The target was a KTSC domain-containing protein from Bacillales, or possibly one domain of it: MIYGTKLLETDTEIFIAALTKTPVYVWSLDSLGVYYQVNSGFIVKYTPDEVQIHPEQDSSMTKWYSRETNEFSIRF

The starting binder was a nanobody (VHH): QLQLVESGGGLVQAGGSLRLSCTASGSTREMAWFRQGPGKEREFVAVIGWDGSETYYVDSVKGRFTISRDNAKNTLYLQMNSLKSEDTAVYYCAAGDARLAYAAYWGKGTRVTVSS

Folding the sequences together gives this model.
Amino acid sequence: MIYGTKLLETDTEIFIAALTKTPVYVWSLDSLGVYYQVNSGFIVKYTPDEVQIHPEQDSSMTKWYSRETNEFSIRF
Amino acid sequence: QLQLVESGGGLVQAGGSLRLSCTASGSTREMAWFRQGPGKEREFVAVIGWDGSETYYVDSVKGRFTISRDNAKNTLYLQMNSLKSEDTAVYYCAAGDARLAYAAYWGKGTRVTVSS
């Protein structure tokens, strides 16, 4: 995207972002659908249910994020 | 470990066609073609979802290249038509492992040279 973020909605889009090492934002949602946290990093792995992110800060361990309670976007 | 072997590269005149293949040693989910031209970084070419219903292409190849797959043979294809000199590159197959594929696997590449 030229000016904002683009949601990664499909396995195919997540796969491309992982392979191109495109930085992503992780938008965490609470049970009411309200964003409460934003993280950034690179996609390392994914399954139908989760995405593993290596945080942009190099000292942090990788973390799995549920695709049901998180949204993933590219920041360009 | 998932192994990917590309084939079908070669020398072809501009305007010509080539079909690349990539055979996987096991079941895959998403599969893609990337390429690396002389002096350039590896770039995305096309991707296909596990059931073949979702495809995306880089703009420069839309209408000329077609990605497809045959899951019974664990094989990915790239039909390249109307080839241009700018398509000269090493073409790499990439795939995610089925079910438990948490990292992408890459092939060693197949060279395509388009002469003008």
């Amino acid at each position: 995207m030229i000016y904002g973020t683009k949601l990664l909605e499909t396995d195919t889009e997540i796969f491309i972002a992982a392979l191109t090492k495109t930085p992503v934002y992780v938008w965490s949602l609470d049970s009411l659908g309200v964003y409460y946290q934003v993280n950034s990093g690179f996609i390392v792995k994914y399954t139908p249910d989760e995405v593993q992110i290596h945080p942009e800060q190099d000292s942090s361990m990788t973390k799995w994020y549920s695709r049901e309670t998180n949204e993933f976007s590219i920041r360009f | 470990q998932l192994q990917l072997v590309e084939s079908g590269g070669g020398l072809v005149q501009a305007g010509g066609s080539l079909r690349l293949s990539c055979t996987a040693s096991g079941s895959t989910r998403e599969m893609a073609w990337f390429r690396q031209g002389p002096g350039k970084e590896r770039e995305f070419v096309a991707v296909i979802g596990w059931d073949g219903s979702e495809t995306y292409y880089v703009d420069s190849v839309k209408g000329r290249f077609t990605i497809s797959r045959d899951n019974a043979k664990n094989t990915l294809y790239l039909q390249m038509n109307s080839l241009k000199s700018e398509d000269t590159a090493v073409y790499y197959c990439a795939a995610g492992d089925a079910r438990l594929a948490y990292a992408a696997y890459w092939g060693k590449g197949t060279r395509v040279t388009v002469s003008s």

Residues are numbered sequentially along each chain, not by an antibody scheme. The site comprised a target helix bearing Asp11, Thr12, Phe15, Ile16, Leu19 and Thr20, and a strand bearing Val44, Lys45 and Tyr46. Binder Phe34, Phe44 and Val47 covered the largely hydrophobic helix face. Near the start of the helix, binder Arg29 formed a salt bridge with target Asp11, and binder Glu54 hydrogen-bonded to target Thr10 and Thr12. All structures and effects on binding were computed, not measured.

## Variant 1: V47Y

Binder Val47, in the framework, rested against target Thr12, Phe15 and Ile16. Against the parent sequence (the best design so far), V47Y likely lost on binding by a wide margin. No reliable pose emerged, possibly because tyrosine was too large to fit against the helix.

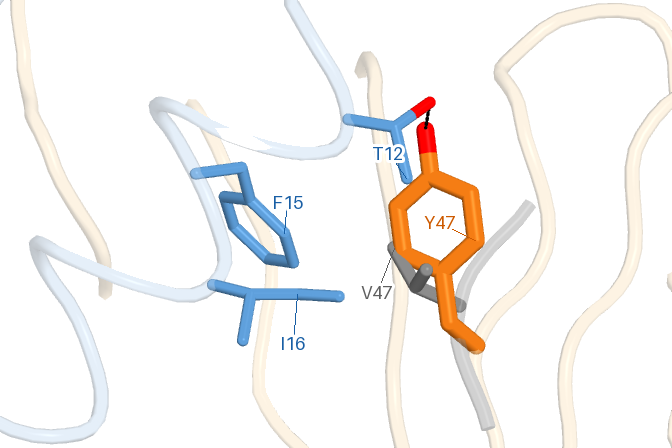
V47Y is shown with the old side chain in gray, the new one in orange, and target Thr12, Phe15 and Ile16 in blue. Here and below, any dashes link polar atoms that lie close in one sampled model; the text counts only contacts that most of the models share.

## Variant 2: A103S

Ala103, in the binder's CDR3 loop, only grazed target Val44. With A103S in place, the binder was predicted to match the parent sequence, which was retained. Serine brushed target Lys45 instead, and a few contacts shifted elsewhere. The added hydroxyl apparently offered little.

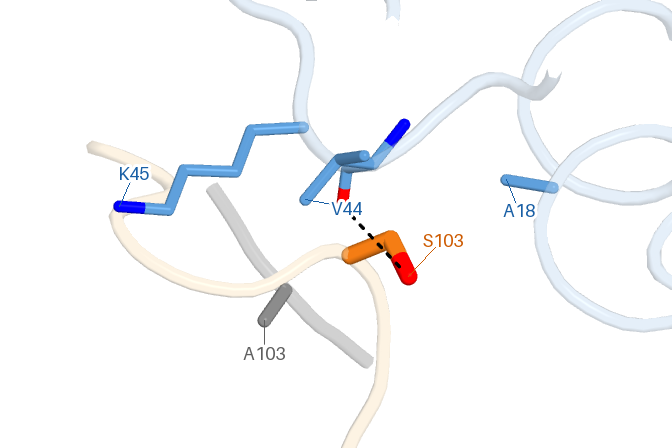
A103S is shown with target Ala18, Val44 and Lys45.

## Variant 3: G96E

Binder Gly96, early in CDR3, made marginal contact with target Phe15. With G96E, predicted binding weakened. The complex could not be modelled confidently, but a long, charged side chain plausibly suited this aromatic surface poorly.

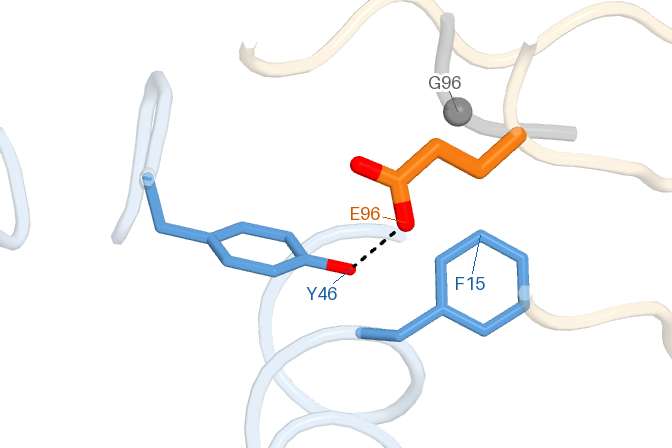
G96E is shown with target Phe15 and Tyr46.

## Variant 4: E30V

Binder Glu30, in CDR1, lay against target Asp11, Thr12 and Phe15 and hydrogen-bonded to target Tyr46. Against the parent sequence, E30V likely lost on binding in the prediction. The pose was uncertain. Valine cannot form that hydrogen bond, a loss that may have outweighed removing a like charge beside Asp11.

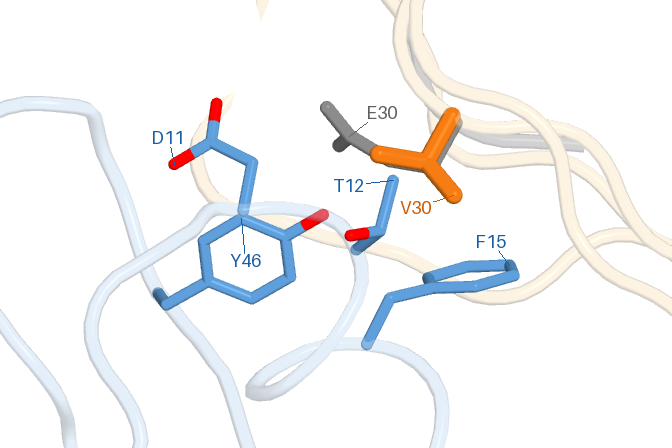
E30V is shown with target Asp11, Thr12, Phe15 and Tyr46.

## Variant 5: A94M

Binder Ala94, at the base of CDR3, lightly touched target Phe15 and Leu19. With A94M in place, the modelled binder appeared to underperform the parent sequence. No dependable pose was obtained, though methionine may have needed more room than the helix allowed.

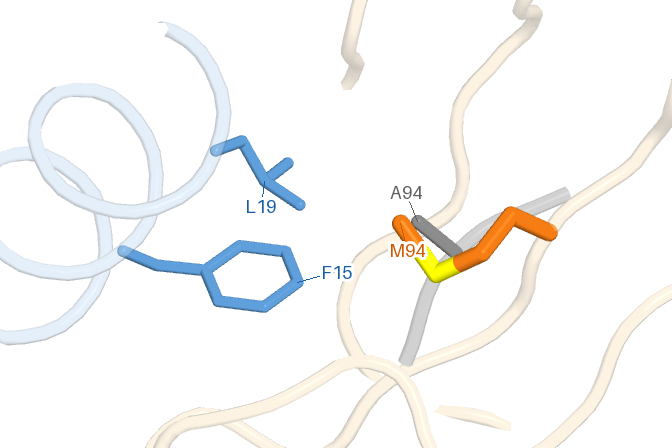
A94M is shown with target Phe15 and Leu19.

## Variant 6: E30N

This mutation put a shorter, neutral amide in place of binder Glu30, the hydrogen-bond partner of target Tyr46. With E30N, computed binding weakened. The new contacts could not be assigned, but the result suggested that polarity alone did not substitute for the carboxylate.

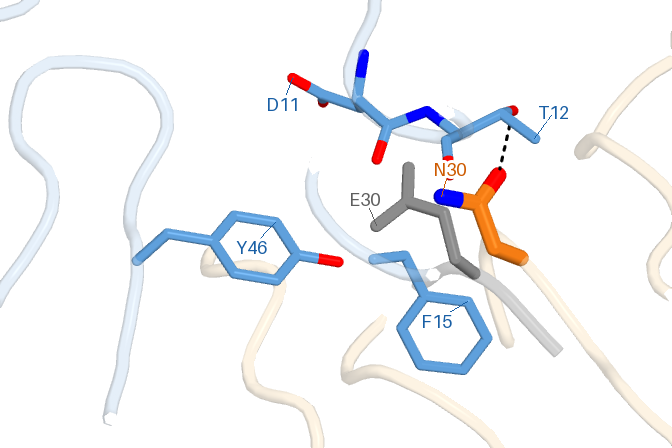
E30N is shown with target Asp11, Thr12, Phe15 and Tyr46.

## Variant 7: G96I

A branched, hydrophobic residue replaced binder Gly96, which just reached target Phe15. Against the parent sequence, G96I was predicted to lose on binding. The binder could not be placed reliably. Since glutamate had also done poorly, size seemed a likelier shared cause than charge.

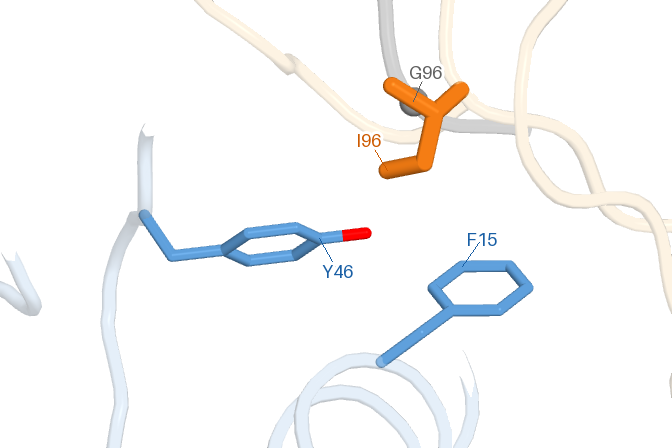
G96I is shown with target Phe15 and Tyr46.

## Variant 8: A104G

Binder Ala104, late in CDR3, leaned on target Leu19. With A104G in place, the binder was predicted to outbind the parent sequence, and the mutation was carried forward.

Glycine kept only slight contact with Leu19, while binder Ala94 now packed against that residue. Binder Glu30 gained packing with target Tyr46, as did binder Phe34 with target Ile16, although binder Tyr56 lost its contact with target Glu13. Removing the methyl group, or freeing the backbone, may have let the surrounding surface settle closer.

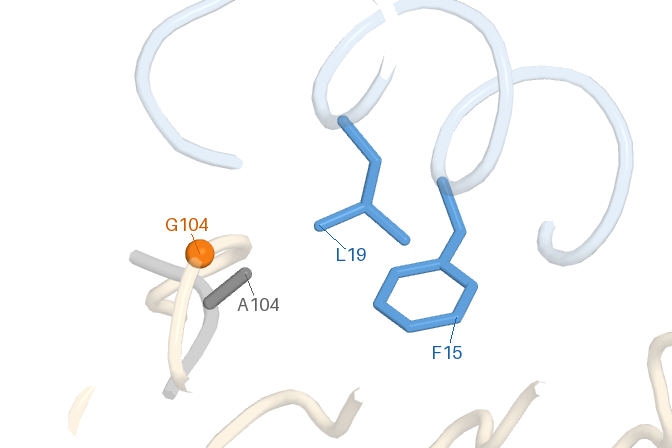
A104G is shown with target Phe15 and Leu19.

## Variant 9: E30D

In the A104G background, binder Glu30 contacted target Asp11, Thr12, Phe15 and Tyr46. With E30D, predicted binding weakened. Aspartate kept the Tyr46 hydrogen bond and the Phe15 contact, and added a hydrogen bond to the Thr12 backbone. However, it no longer packed against Asp11, Thr12 or Tyr46, so its shorter reach was the probable cost in this background.

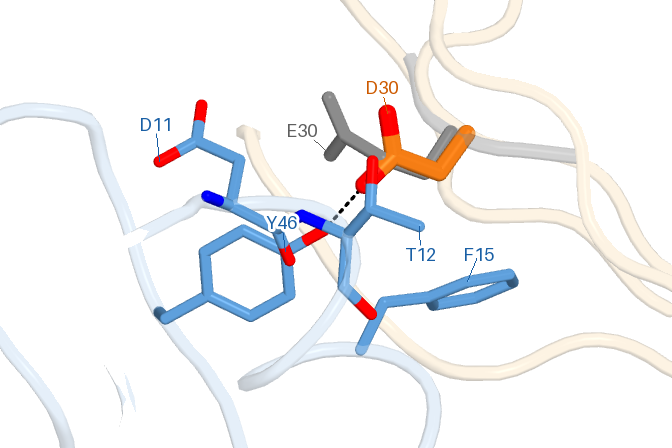
E30D is shown with target Asp11, Thr12, Phe15 and Tyr46.

## Variant 10: G96A

This mutation added a methyl group to binder Gly96, at the edge of target Phe15. Against the parent sequence, G96A likely won on predicted binding, and it was kept alongside A104G. Alanine nestled against target Phe15 and Tyr46. It apparently filled a gap between helix and strand that was too small for glutamate or isoleucine.

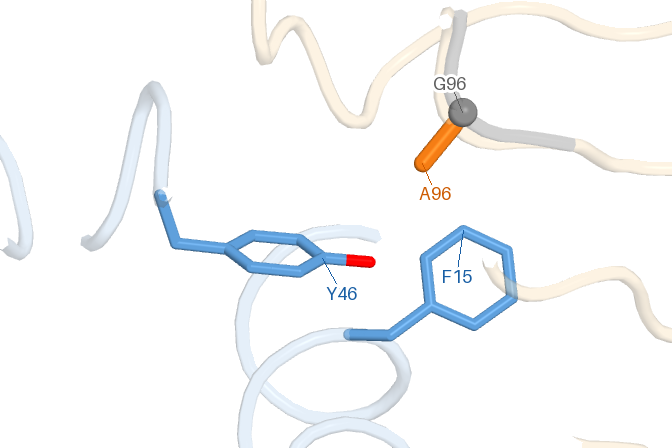
G96A is shown with target Phe15 and Tyr46.

## Variant 11: E30M

In the G96A/A104G background, binder Glu30 still spanned target Asp11, Thr12, Phe15 and Tyr46. With E30M in place, the binder was predicted to fall far short of the parent sequence. No trustworthy pose resulted. Methionine has a similar reach but no carboxylate, suggesting that length alone was insufficient.

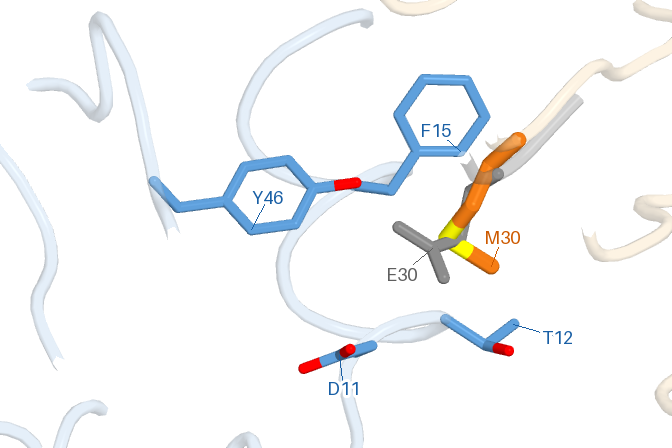
E30M is shown with target Asp11, Thr12, Phe15 and Tyr46.

## Variant 12: E30P

Proline replaced binder Glu30, which linked the target helix to target Tyr46. With E30P, modelled binding weakened.

Proline still contacted target Asp11, Thr12 and Phe15, but not Tyr46. That tyrosine also lost its packing with binder Ala96 and a backbone hydrogen bond with binder Ala101, and binder Ala94 came away from target Leu19. Binder Phe44 gained contact with target Thr20, while target Glu13 gained a hydrogen bond from binder Tyr56 and a nearby like charge in binder Glu54. The binder seemed to have shifted away from the strand.

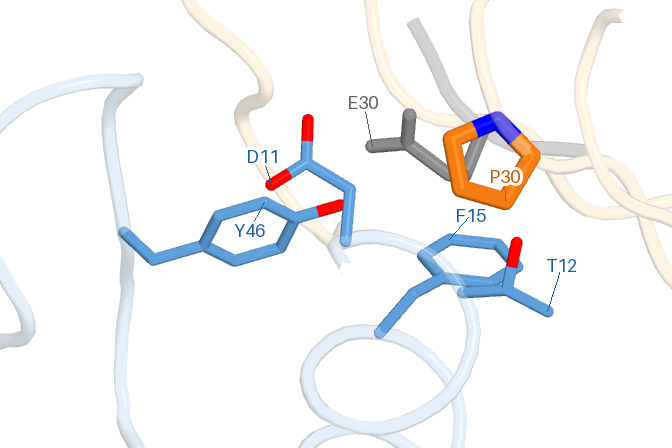
E30P is shown with target Asp11, Thr12, Phe15 and Tyr46.

## Variant 13: E30F

An aromatic residue replaced binder Glu30 beside target Phe15 and Tyr46. Against the parent sequence, E30F was predicted to lose heavily on binding. Without a reliable pose the cause remained uncertain, but the ring probably added crowding to the loss of the hydrogen bond.

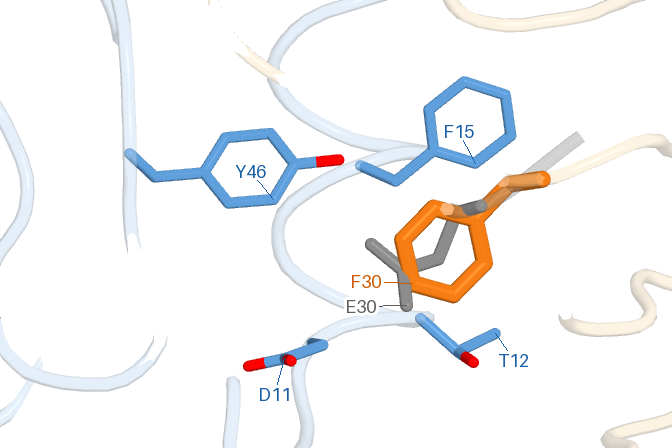
E30F is shown with target Asp11, Thr12, Phe15 and Tyr46.

## Variant 14: E30D

Binder Glu30, which touched target Asp11, Thr12, Phe15 and Tyr46, was shortened again, now with G96A present. With E30D, predicted binding held roughly steady, and the parent sequence kept glutamate. Aspartate retained the Tyr46 hydrogen bond and packed against Phe15 and the like-charged Asp11. Binder Ala96, itself in contact with Tyr46, may have made the longer side chain less necessary.

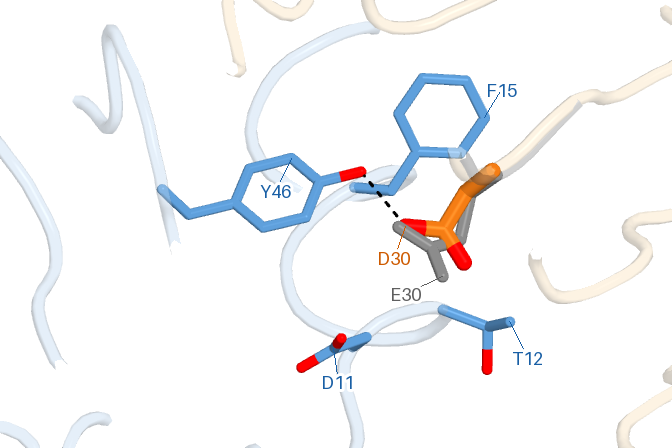
E30D is shown with target Asp11, Thr12, Phe15 and Tyr46.

## Variant 15: A94N

Binder Ala94 now sat against target Leu19. Compared with the parent sequence, A94N was expected to bind far more weakly. Asparagine still contacted Leu19, but binder Glu30 and Ala96 lost packing with target Tyr46, as did binder Phe34 with target Ile16. Binder Ala101 and Tyr56 picked up contacts with those two target residues, respectively, and binder Glu54 approached the like charge of target Glu13. As with methionine, extra bulk probably disturbed the fit, here compounded by a polar group against leucine.

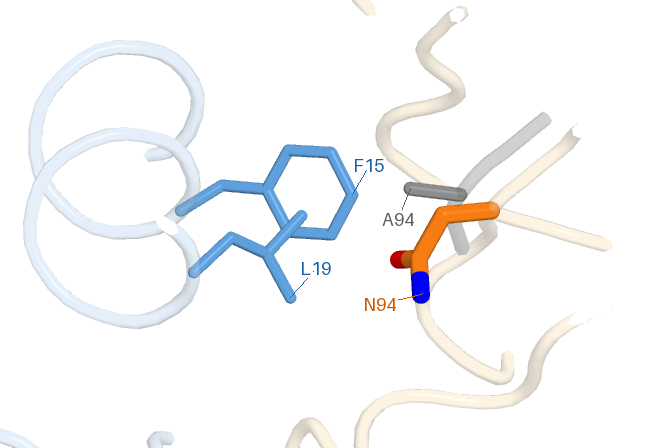
A94N is shown with target Phe15 and Leu19.

## Variant 16: L100D

Binder Leu100, in CDR3, scarcely reached target Lys45. With L100D in place, the modelled binder appeared to outbind the parent sequence, and the mutation was kept.

Aspartate was similarly peripheral, but its neighbours engaged the strand. Binder Ala101 packed against target Lys45, binder Tyr102 met target Val44, and binder Ala103 formed a backbone-to-backbone hydrogen bond with that valine. The benefit probably came from a better-seated loop, perhaps aided by longer-range attraction to Lys45, although no salt bridge was seen.

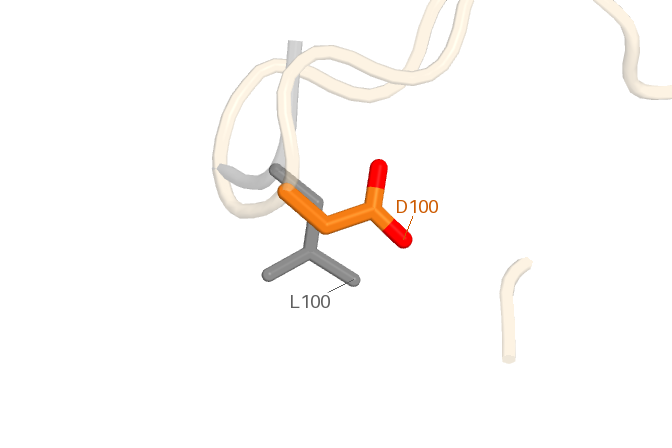
L100D is shown with no target residue close enough to be drawn.

## Final design

The best design overall was G96A/L100D/A104G, predicted to bind far better than the start through a confidently modelled interface: QLQLVESGGGLVQAGGSLRLSCTASGSTREMAWFRQGPGKEREFVAVIGWDGSETYYVDSVKGRFTISRDNAKNTLYLQMNSLKSEDTAVYYCAAADARDAYAGYWGKGTRVTVSS

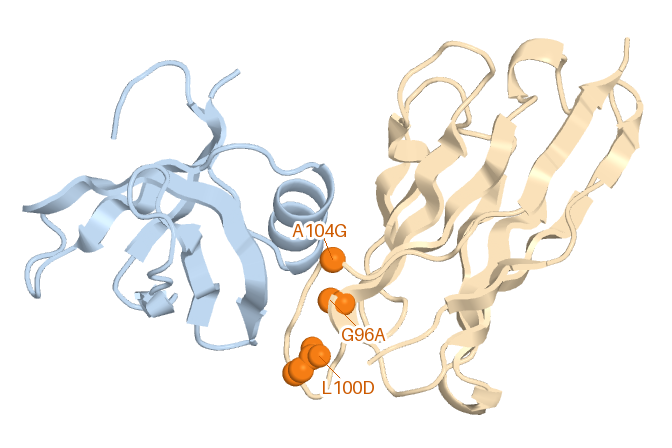
The final complex is shown with the target in pale blue, the binder in pale orange, and side chains that differ from the start as orange spheres.

The predictions favored a hydrophobic surface over target Phe15, Ile16 and Leu19, supplied by binder Ala32, Phe34, Phe44, Val47, Ala94, Ala96 and Trp106. Binder Arg29 and Glu54 added polar contacts near the start of the helix, though neither was varied. At binder position 30, the preference was for a carboxylate hydrogen-bonded to target Tyr46, despite nearby target Asp11. Glutamate was the safer choice, as aspartate matched it only with G96A present.

In CDR3, the predictions favored small residues facing the helix: alanine at binder positions 94 and 96 and glycine at 104. They also favored aspartate over leucine at 100, with the backbones of binder Ala101 and Ala103 bonded to target Tyr46 and Val44. They argued against tyrosine at binder position 47, side chains larger than alanine at 94 or 96, and uncharged replacements at 30.